# Side-chain swaps in a minibinder for holo-[acyl-carrier-protein] synthase

The target is holo-[acyl-carrier-protein] synthase from Betaproteobacteria.

Target sequence: MIFGIGTDAIEIARIEAAVTRHGERFIARILGPRERAVHARRAAQSRTRGTMYLATRFAGKEAIAKAIGLGMNAPMHWHAAEIVNTDSGKPEVVADSGLGAFLAERGLRLHVSVSDSETLALAYAVAEAV

Starting binder sequence: SDDEEFEQAIVDLAESVEDESLEEQIDILGEKADEAYKNSDGSPESIDQLLIKVYAIDKVLDDNEDLFSPALKMKAYKARNKQSKHWMKLVFS

Computed backbone of the complex, before any changes:
Amino acid sequence: MIFGIGTDAIEIARIEAAVTRHGERFIARILGPRERAVHARRAAQSRTRGTMYLATRFAGKEAIAKAIGLGMNAPMHWHAAEIVNTDSGKPEVVADSGLGAFLAERGLRLHVSVSDSETLALAYAVAEAV
Amino acid sequence: SDDEEFEQAIVDLAESVEDESLEEQIDILGEKADEAYKNSDGSPESIDQLLIKVYAIDKVLDDNEDLFSPALKMKAYKARNKQSKHWMKLVFS
Repeated sequence: MIFGIGTDAIEIARIEAAVTRHGERFIARILGPRERAVHARRAAQSRTRGTMYLATRFAGKEAIAKAIGLGMNAPMHWHAAEIVNTDSGKPEVVADSGLGAFLAERGLRLHVSVSDSETLALAYAVAEAV
Repeated sequence: SDDEEFEQAIVDLAESVEDESLEEQIDILGEKADEAYKNSDGSPESIDQLLIKVYAIDKVLDDNEDLFSPALKMKAYKARNKQSKHWMKLVFS
């Protein structure tokens, strides 16, 4: 049963501008520890790959927030959910203890898909009632 | 460095309220964040002032996690999230 769905899109240029103006402080506010490690590797390959990674996670967390019906309200926040790829490249959501308890109490499982183009990062999230 | 000063400002702010009750610590930090938001001129420096207050709320939560009642913890999360939204508005304005 679908509890909720969420979508979000963000212009990569807006993420780029935020990174240019605020640097690591912006990145660290959006990305959790697992994501920051991946971001560092992507950014070492190129600035563009780092920015695209950040943009997809930004959009992904907004989409998750919408799918669970909270928006960016507690227990949801930027570090509450990390979007981490499996070996296959499939993104999965790792929830912190607060969001994890919220999901467990409601029997919810999260699914997320992210995509990007030269100009846009897109995300789609499903909260599945199990 | 700027990063060391930034981190020290967070620590100093959290310490400046540590003698208050946990509820009052959250209230004071939220008020300071509200003022930083209102007073921002949009510069990175002024936006960082708000971010310091957001991180100070996080620090109080993290340092005292076992002392927060469920109700007070929810109040603190709401304050942190409110101010994170303010910060995001400034970053993208």

All structures and binding effects here are computed predictions, and none was measured in an experiment.

## Lys85Ile

Would Lys85Ile, in helix 4, leave the binder holding the target any differently from the starting design?

Result: Yes, it is predicted to bind more weakly. Binder Lys85 rests against Met72 and hydrogen-bonds to Asn73, both in a target loop. Isoleucine keeps the Met72 contact but has no polar group for Asn73, which probably explains part of the loss. Binder Ile47 also loses touch with target His22. The starting design remains the current lead.

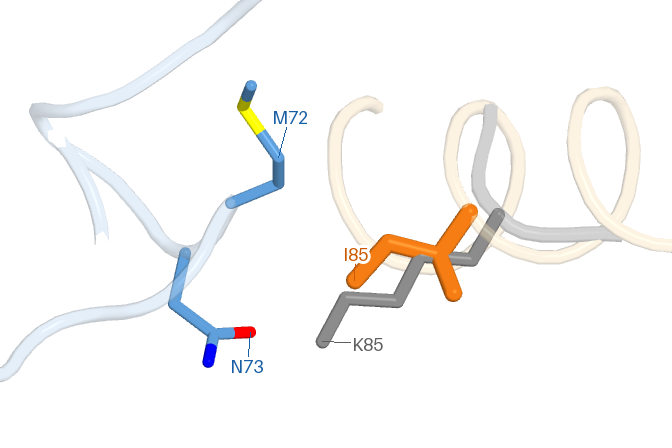
Lys85Ile near target Met72 and Asn73, with the old side chain gray, the new one orange and target residues blue. These views use one predicted model apiece and draw its polar contacts as dashes; the discussion ignores those that don't recur across predictions.

## Lys85Met

Would Lys85Met count as an affinity-maturing change?

Result: No, it erodes predicted affinity, and the current lead stays. Methionine is long and flexible like lysine, yet makes no lasting contact with the target. Both nonpolar replacements lose the hydrogen bond to target Asn73, suggesting that lysine's amino group matters here.

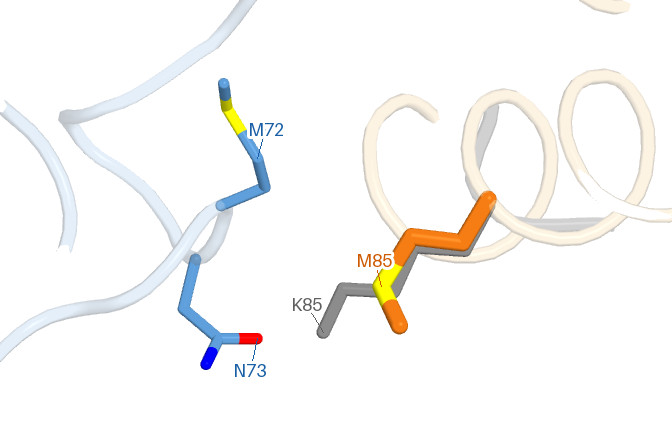
Lys85Met beside target Met72 and Asn73.

## Met74Val and Arg80Pro

Do Met74Val and Arg80Pro, both in binder helix 4, weaken binding?

Result: Yes, predicted binding is far weaker, and the pair is dropped. In the current lead, binder Met74 only grazes target Ala74, while binder Arg80 lies against target His77. The variant cannot be placed reliably on the target, so its contacts are unknown. Proline lacks the backbone NH that a helix needs and is the likelier culprit, although neither swap is tested alone.

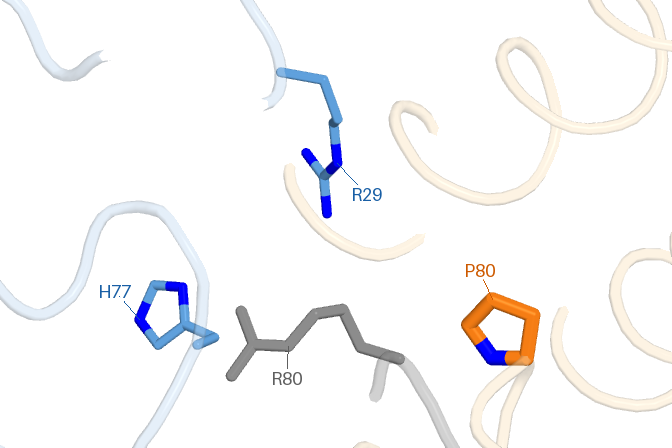
Arg80Pro with target Arg29 and His77, the variant overlaid on the earlier design's pose.

## Leu51Tyr and Arg80Asp

How do Leu51Tyr and Arg80Asp affect the thermodynamic favorability of binding?

Result: It goes down in the prediction, so neither is kept. Leu51, in binder helix 3, packs against target Arg29, whereas the larger tyrosine leans on target Arg25. Asp80 trades arginine's contact with target His77 for a salt bridge to Arg29, and binder Met74 settles against target Ala74. The new charge pairing apparently fails to offset what is lost, but the cost cannot be assigned to either swap.

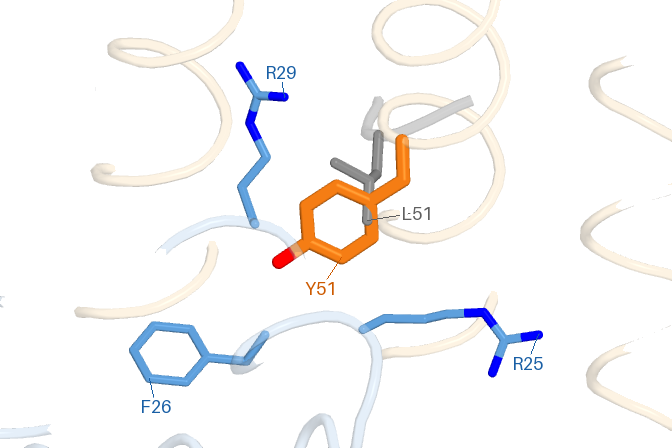
Leu51Tyr among target Arg25, Phe26 and Arg29.

## Trp87Tyr

Would Trp87Tyr make the binder hold the target any differently from the current lead?

Result: Yes, it is predicted to bind more strongly, and this variant becomes the current lead. Both rings, projecting from binder helix 4, pack against Phe26 and Arg29 on a target helix. Binder Met88 loses its contact with target Phe58, so the contacts do not explain the gain. The smaller tyrosine may simply fit this space more comfortably.

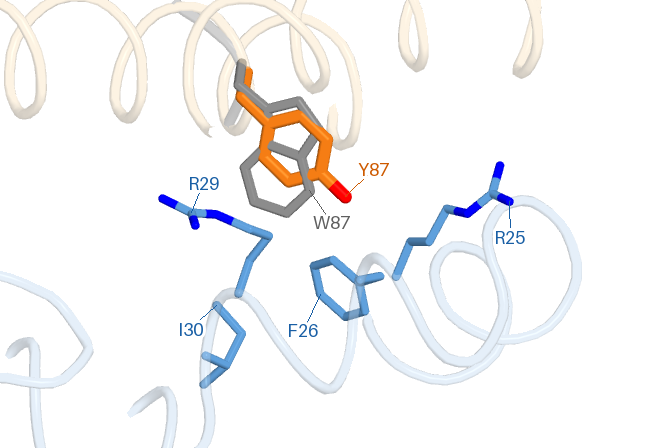
Trp87Tyr with target Arg25, Phe26, Arg29 and Ile30.

## Phe6Gln

Would Phe6Gln be considered an affinity-maturing swap?

Result: No, predicted affinity falls sharply, and Phe6 stays. This ring in binder helix 1 lies against target Arg25. Glutamine still touches that arginine and even adds a hydrogen bond. An aromatic face suits arginine's flat, charged end and may also support the binder's own helix packing, roles that a flexible amide probably fills poorly.

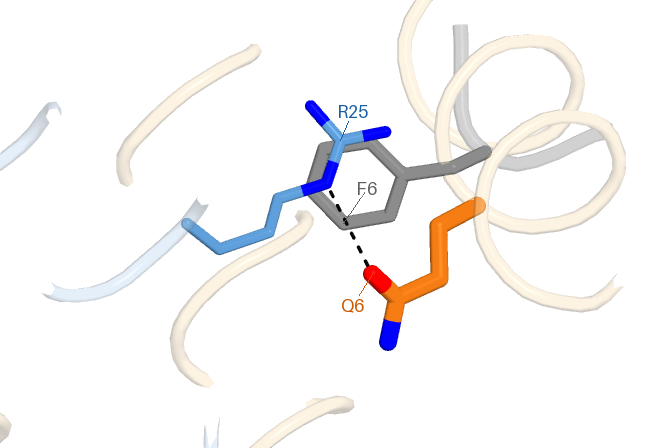
Phe6Gln next to target Arg25.

## Phe6Tyr and Phe92Tyr

Do Phe6Tyr and Phe92Tyr together weaken binding?

Result: Yes, according to the model, and both are set aside. Tyr6 keeps the contact with target Arg25. Phe92, at the end of binder helix 4, sits in a largely nonpolar pocket formed by target Ile10, Arg14, Ile15, Ala18, Phe26 and Phe58. Tyr92 retains only Arg14, Ile15 and Phe58.

Elsewhere, binder Pro44 leaves target Arg21 and His22, binder Tyr55 gains a hydrogen bond to target Arg29, and binder Met88 reaches target Phe26 and Phe58. A hydroxyl may be unwelcome in the pocket, though the paired swaps leave that unproven.

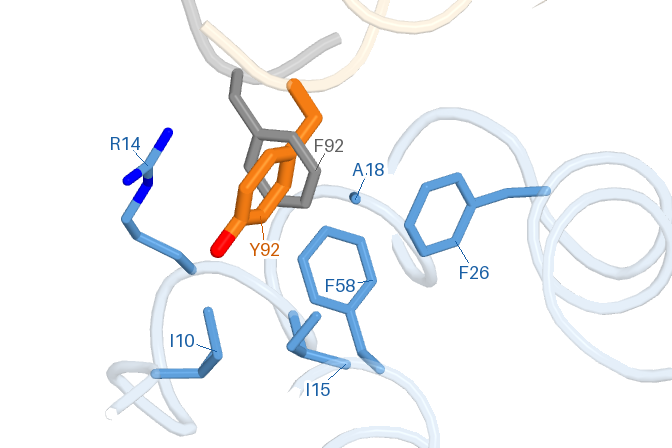
Phe92Tyr amid target Ile10, Arg14, Ile15, Ala18, Phe26 and Phe58.

## Ile47Leu and Ser84Asp

What do Ile47Leu and Ser84Asp do to the thermodynamic favorability of binding?

Result: It is predicted to rise, and both swaps enter the current lead. Leu47, in binder helix 3, touches target His22 as isoleucine did. In helix 4, Asp84 replaces serine's hydrogen bond to target Arg29 with a salt bridge and also packs against target Trp78.

Binder Tyr87 gains a hydrogen bond to the backbone of target Phe26, while binder Arg80 ends up near the like charge of Arg29. The new salt bridge is a plausible source of the gain, but the credit belongs to the pair.

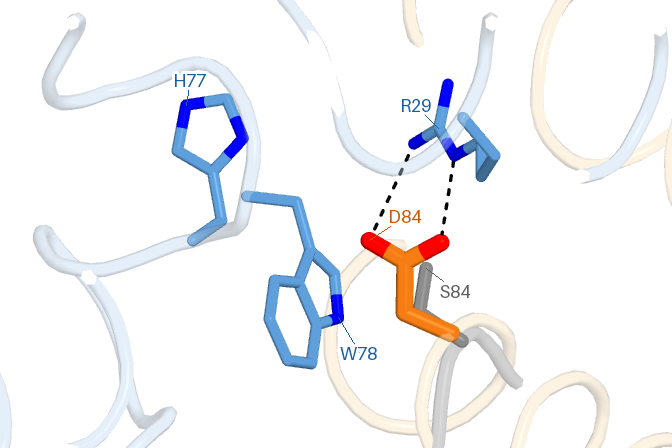
Ser84Asp with target Arg29, His77 and Trp78.

## Val54Leu

Would Val54Leu change how tightly the current lead binds?

Result: No, predicted binding is essentially the same, and Val54 stays. Either side chain at this helix 3 position only brushes target Arg29. Binder Met88 gains a contact with Arg29 and binder Arg80 is no longer close to it, without evident benefit. Position 54 seems too peripheral for one extra carbon to matter.

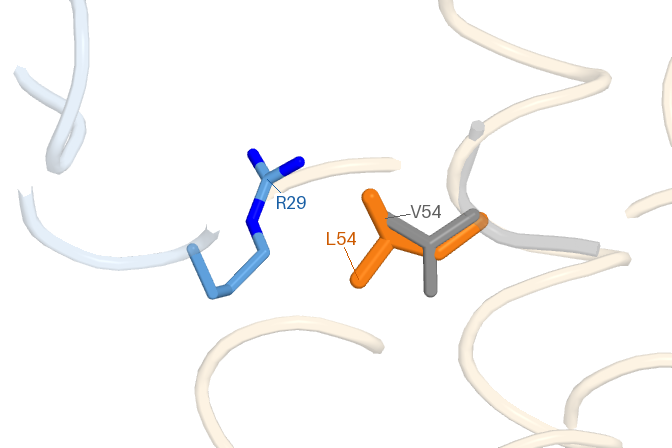
Val54Leu near target Arg29.

## Met74Asn

Would Met74Asn qualify as affinity maturation?

Result: No, computed affinity stays flat, and the swap is not adopted. Binder Met74 hardly reaches target Ala74, and asparagine has no stable partner on the target, so there seems little to lose. The hydrogen bond from binder Tyr87 to target Phe26 also disappears, which suggests it contributes little.

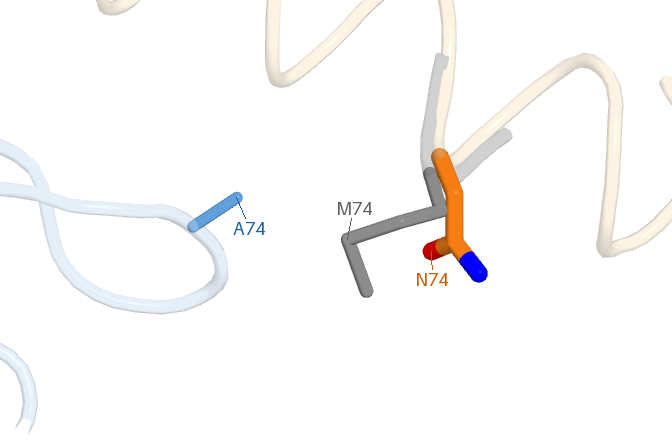
Binder swap Met74Asn near target Ala74.

## Tyr87Glu

Does Tyr87Glu weaken binding?

Result: Yes, by a large predicted margin, so Tyr87 stays. Glutamate touches target Arg29 and forms a salt bridge with it, but gives up both the packing and the backbone hydrogen bond with target Phe26. Binder Asp58 loses its own salt bridge to Arg29, and binder Leu51 leaves target Arg25.

New contacts from binder Asn81 and Met88 do not make up the difference. The site appears to need a ring, and another acid may only compete for an arginine that already has partners.

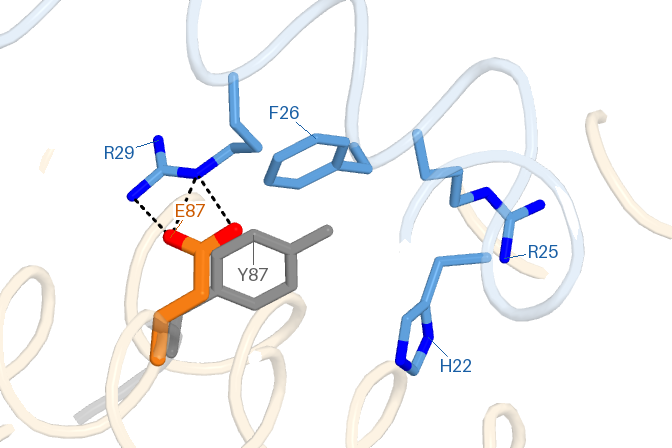
Tyr87Glu with target His22, Arg25, Phe26 and Arg29.

## Ser43Trp and Asn81Ile

How is the thermodynamic favorability of binding affected by Ser43Trp and Asn81Ile?

Result: It declines in the model, and the current lead is unchanged. Ser43, in a binder loop, just skims target Arg21, and tryptophan finds no lasting contact there. Asn81, in helix 4, hydrogen-bonds to the backbone of target Met72 and Met76. Isoleucine cannot, and rests against target Asn73 and His77 instead.

Binder Arg80 and Lys85 pick up hydrogen bonds to this target loop, while binder Tyr87 loses its bond to target Phe26. Removing the Asn81 amide is a likely cost, though the tryptophan could also contribute.

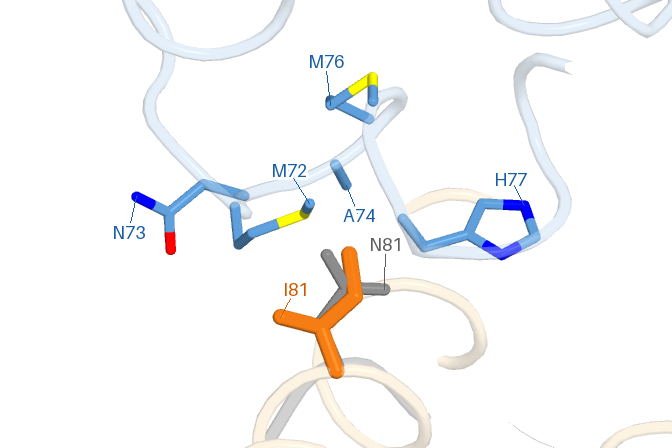
Asn81Ile beside target Met72, Asn73, Ala74, Met76 and His77.

## Phe6Trp

Would Phe6Trp leave the binder gripping the target any differently from the current lead?

Result: No, the two are expected to bind about equally, and Phe6 is retained. Tryptophan lies against target Arg25 as phenylalanine does, and binder Tyr87 again loses its hydrogen bond at no apparent cost. Set beside the glutamine variant, this suggests that an aromatic face matters more at position 6 than its exact size.

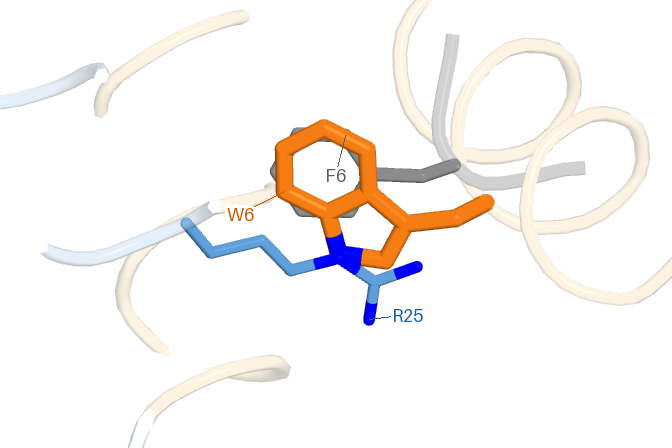
Phe6Trp against target Arg25.

## Tyr87Trp

Would Tyr87Trp be an affinity-maturing change in the current lead?

Result: No, it lowers predicted affinity and is not kept. Tryptophan still packs on target Phe26 and Arg29, but lacks the hydrogen bond to the Phe26 backbone. Binder Met88 regains target Phe58, while binder Asp84 loses target Trp78. Tyrosine now beats tryptophan in two sequence backgrounds. Since its hydrogen bond seems dispensable, ring fit is the more likely reason.

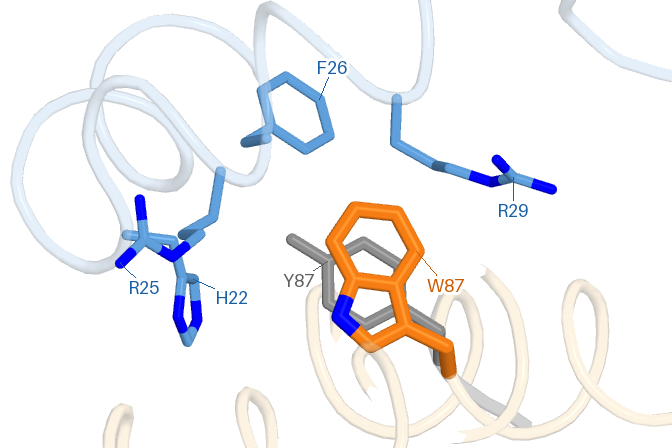
Tyr87Trp with target His22, Arg25, Phe26 and Arg29.

## Asp3Glu and Phe6Arg

Do Asp3Glu and Phe6Arg, both in binder helix 1, weaken binding?

Result: Yes, weaker binding is predicted, and neither is carried forward. Glu3 preserves aspartate's salt bridge to target Arg25. Arg6 still touches Arg25, but replaces the aromatic ring with a positive charge beside another positive charge. Repulsion and loss of the ring are reasonable explanations, although the effect of Asp3Glu is not separated.

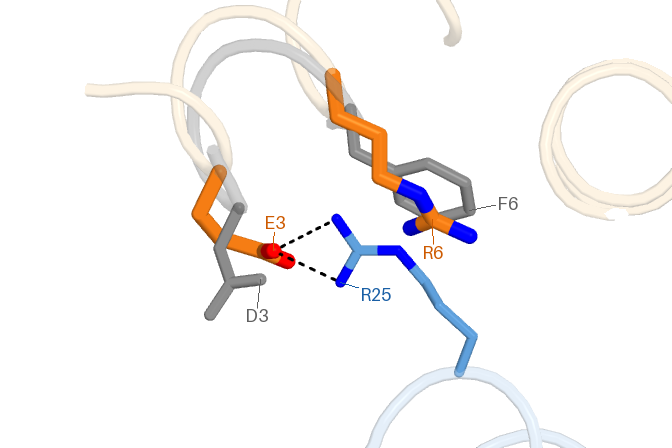
Phe6Arg and Asp3Glu around target Arg25.

## Asp58Glu

How does Asp58Glu affect the thermodynamic favorability of binding?

Result: It goes up in the prediction, making this variant the current lead. Both acids, on binder helix 3, form a salt bridge with target Arg29, and binder Arg80 now adds a hydrogen bond to target His77. Glutamate's extra methylene may let it reach Arg29 with less strain, and glutamate generally suits helices better than aspartate.

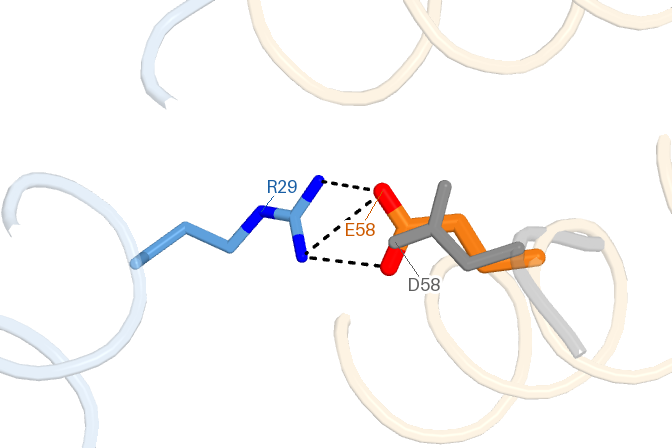
Asp58Glu with target Arg29.

## Phe92Leu

Would Phe92Leu alter the strength of binding relative to the current lead?

Result: No, the computed strength is about the same, and Phe92 stays. Leucine keeps target Arg14, Phe26 and Phe58, loses Ile15 and Ala18, and hydrogen-bonds to Arg14 through its backbone. Binder Val91 also leaves Ala18, while binder Asp84 and Met88 gain contacts with target His77 and Arg29, respectively. The pocket seems to accept a bulky nonpolar group without requiring a ring.

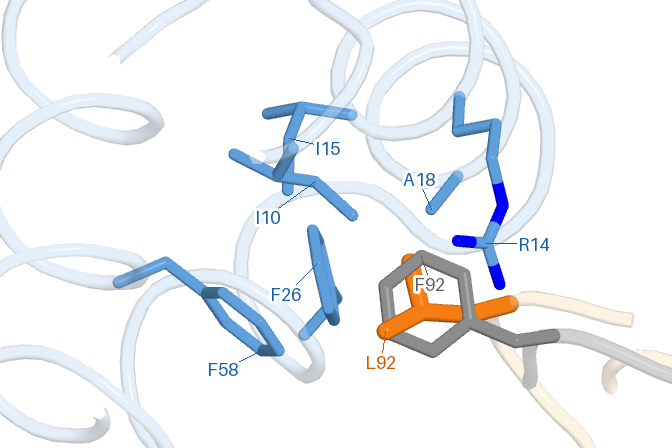
Phe92Leu amid target Ile10, Arg14, Ile15, Ala18, Phe26 and Phe58.

## Met88Val

Would Met88Val mature the binder's affinity?

Result: No, predicted affinity holds level, and Met88 is retained. From binder helix 4, methionine touches target Ile30 and Trp78, whereas valine touches Phe58 and Trp78. Exchanging one nonpolar partner for another appears to be an even trade.

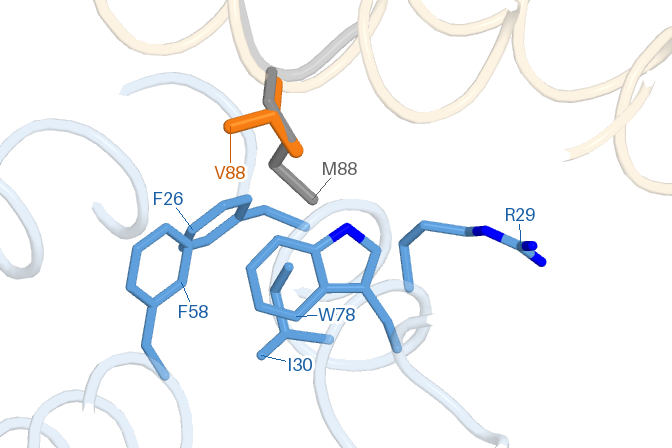
Met88Val among target Phe26, Arg29, Ile30, Phe58 and Trp78.

## Val54Leu and Val91Ile

Do Val54Leu and Val91Ile weaken binding?

Result: No, modelled binding looks unaffected, and the current lead stands. Leu54 now packs against target Arg29, which valine only brushes. Ile91, in helix 4, keeps target His22 and Phe26 but loses Ala18. Binder Lys85 and Phe92 lose packing with target Met72 and Ile15, respectively, and binder Arg80 is no longer near Arg29. The added bulk seems to redistribute contacts without improving the fit.

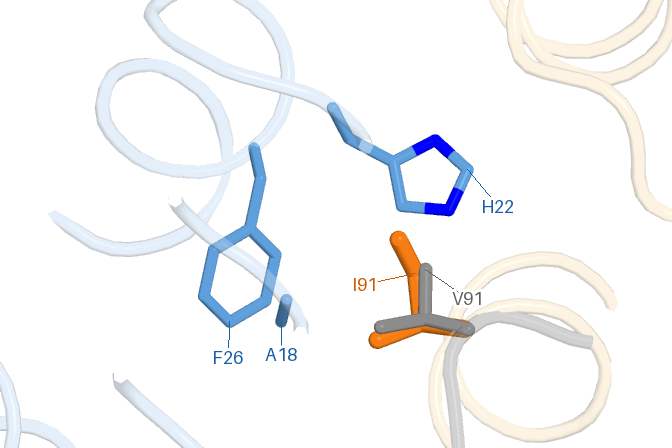
Val91Ile with target Ala18, His22 and Phe26.

## What this target wants from a binder

The best design carries Ile47Leu, Asp58Glu, Ser84Asp and Trp87Tyr. It has a confidently modelled interface and is predicted to bind far better than the starting design.

Final binder sequence: SDDEEFEQAIVDLAESVEDESLEEQIDILGEKADEAYKNSDGSPESLDQLLIKVYAIEKVLDDNEDLFSPALKMKAYKARNKQDKHYMKLVFS

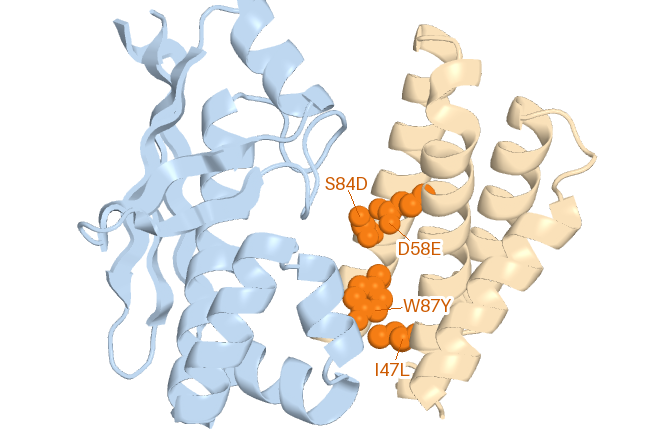
The whole final complex, with the target pale blue, the binder pale orange and side chains that differ from the start as orange spheres.

The predictions favor surrounding two target arginines with both acids and packing surfaces. Target Arg25 pairs with binder Asp3 and Asp48 and lies against an aromatic ring at position 6, either phenylalanine or tryptophan. Target Arg29 pairs with binder Glu58 and Asp84, with Leu51, Tyr55 and Tyr87 packed around it. Glutamate is preferred to aspartate at 58, and tyrosine is the best residue tried at 87.

Around target Phe26, Phe58 and Trp78, the predictions favor nonpolar side chains at binder positions 88, 91 and 92, with some freedom in size. Binder Pro44 and Leu47 cover target His22. Along the target loop from Met72 to His77, they favor keeping hydrogen-bonding residues, namely binder Arg80, Asn81 and Lys85. Binder positions 54 and 74 offer little with the residues tried.

The predictions argue against replacing the rings at 6 or 87 with flexible polar or charged side chains, even for a new hydrogen bond or salt bridge, and against nonpolar residues at 85. On the weaker evidence of paired swaps, they also discourage proline at 80, isoleucine at 81, and tyrosine at 51 or 92.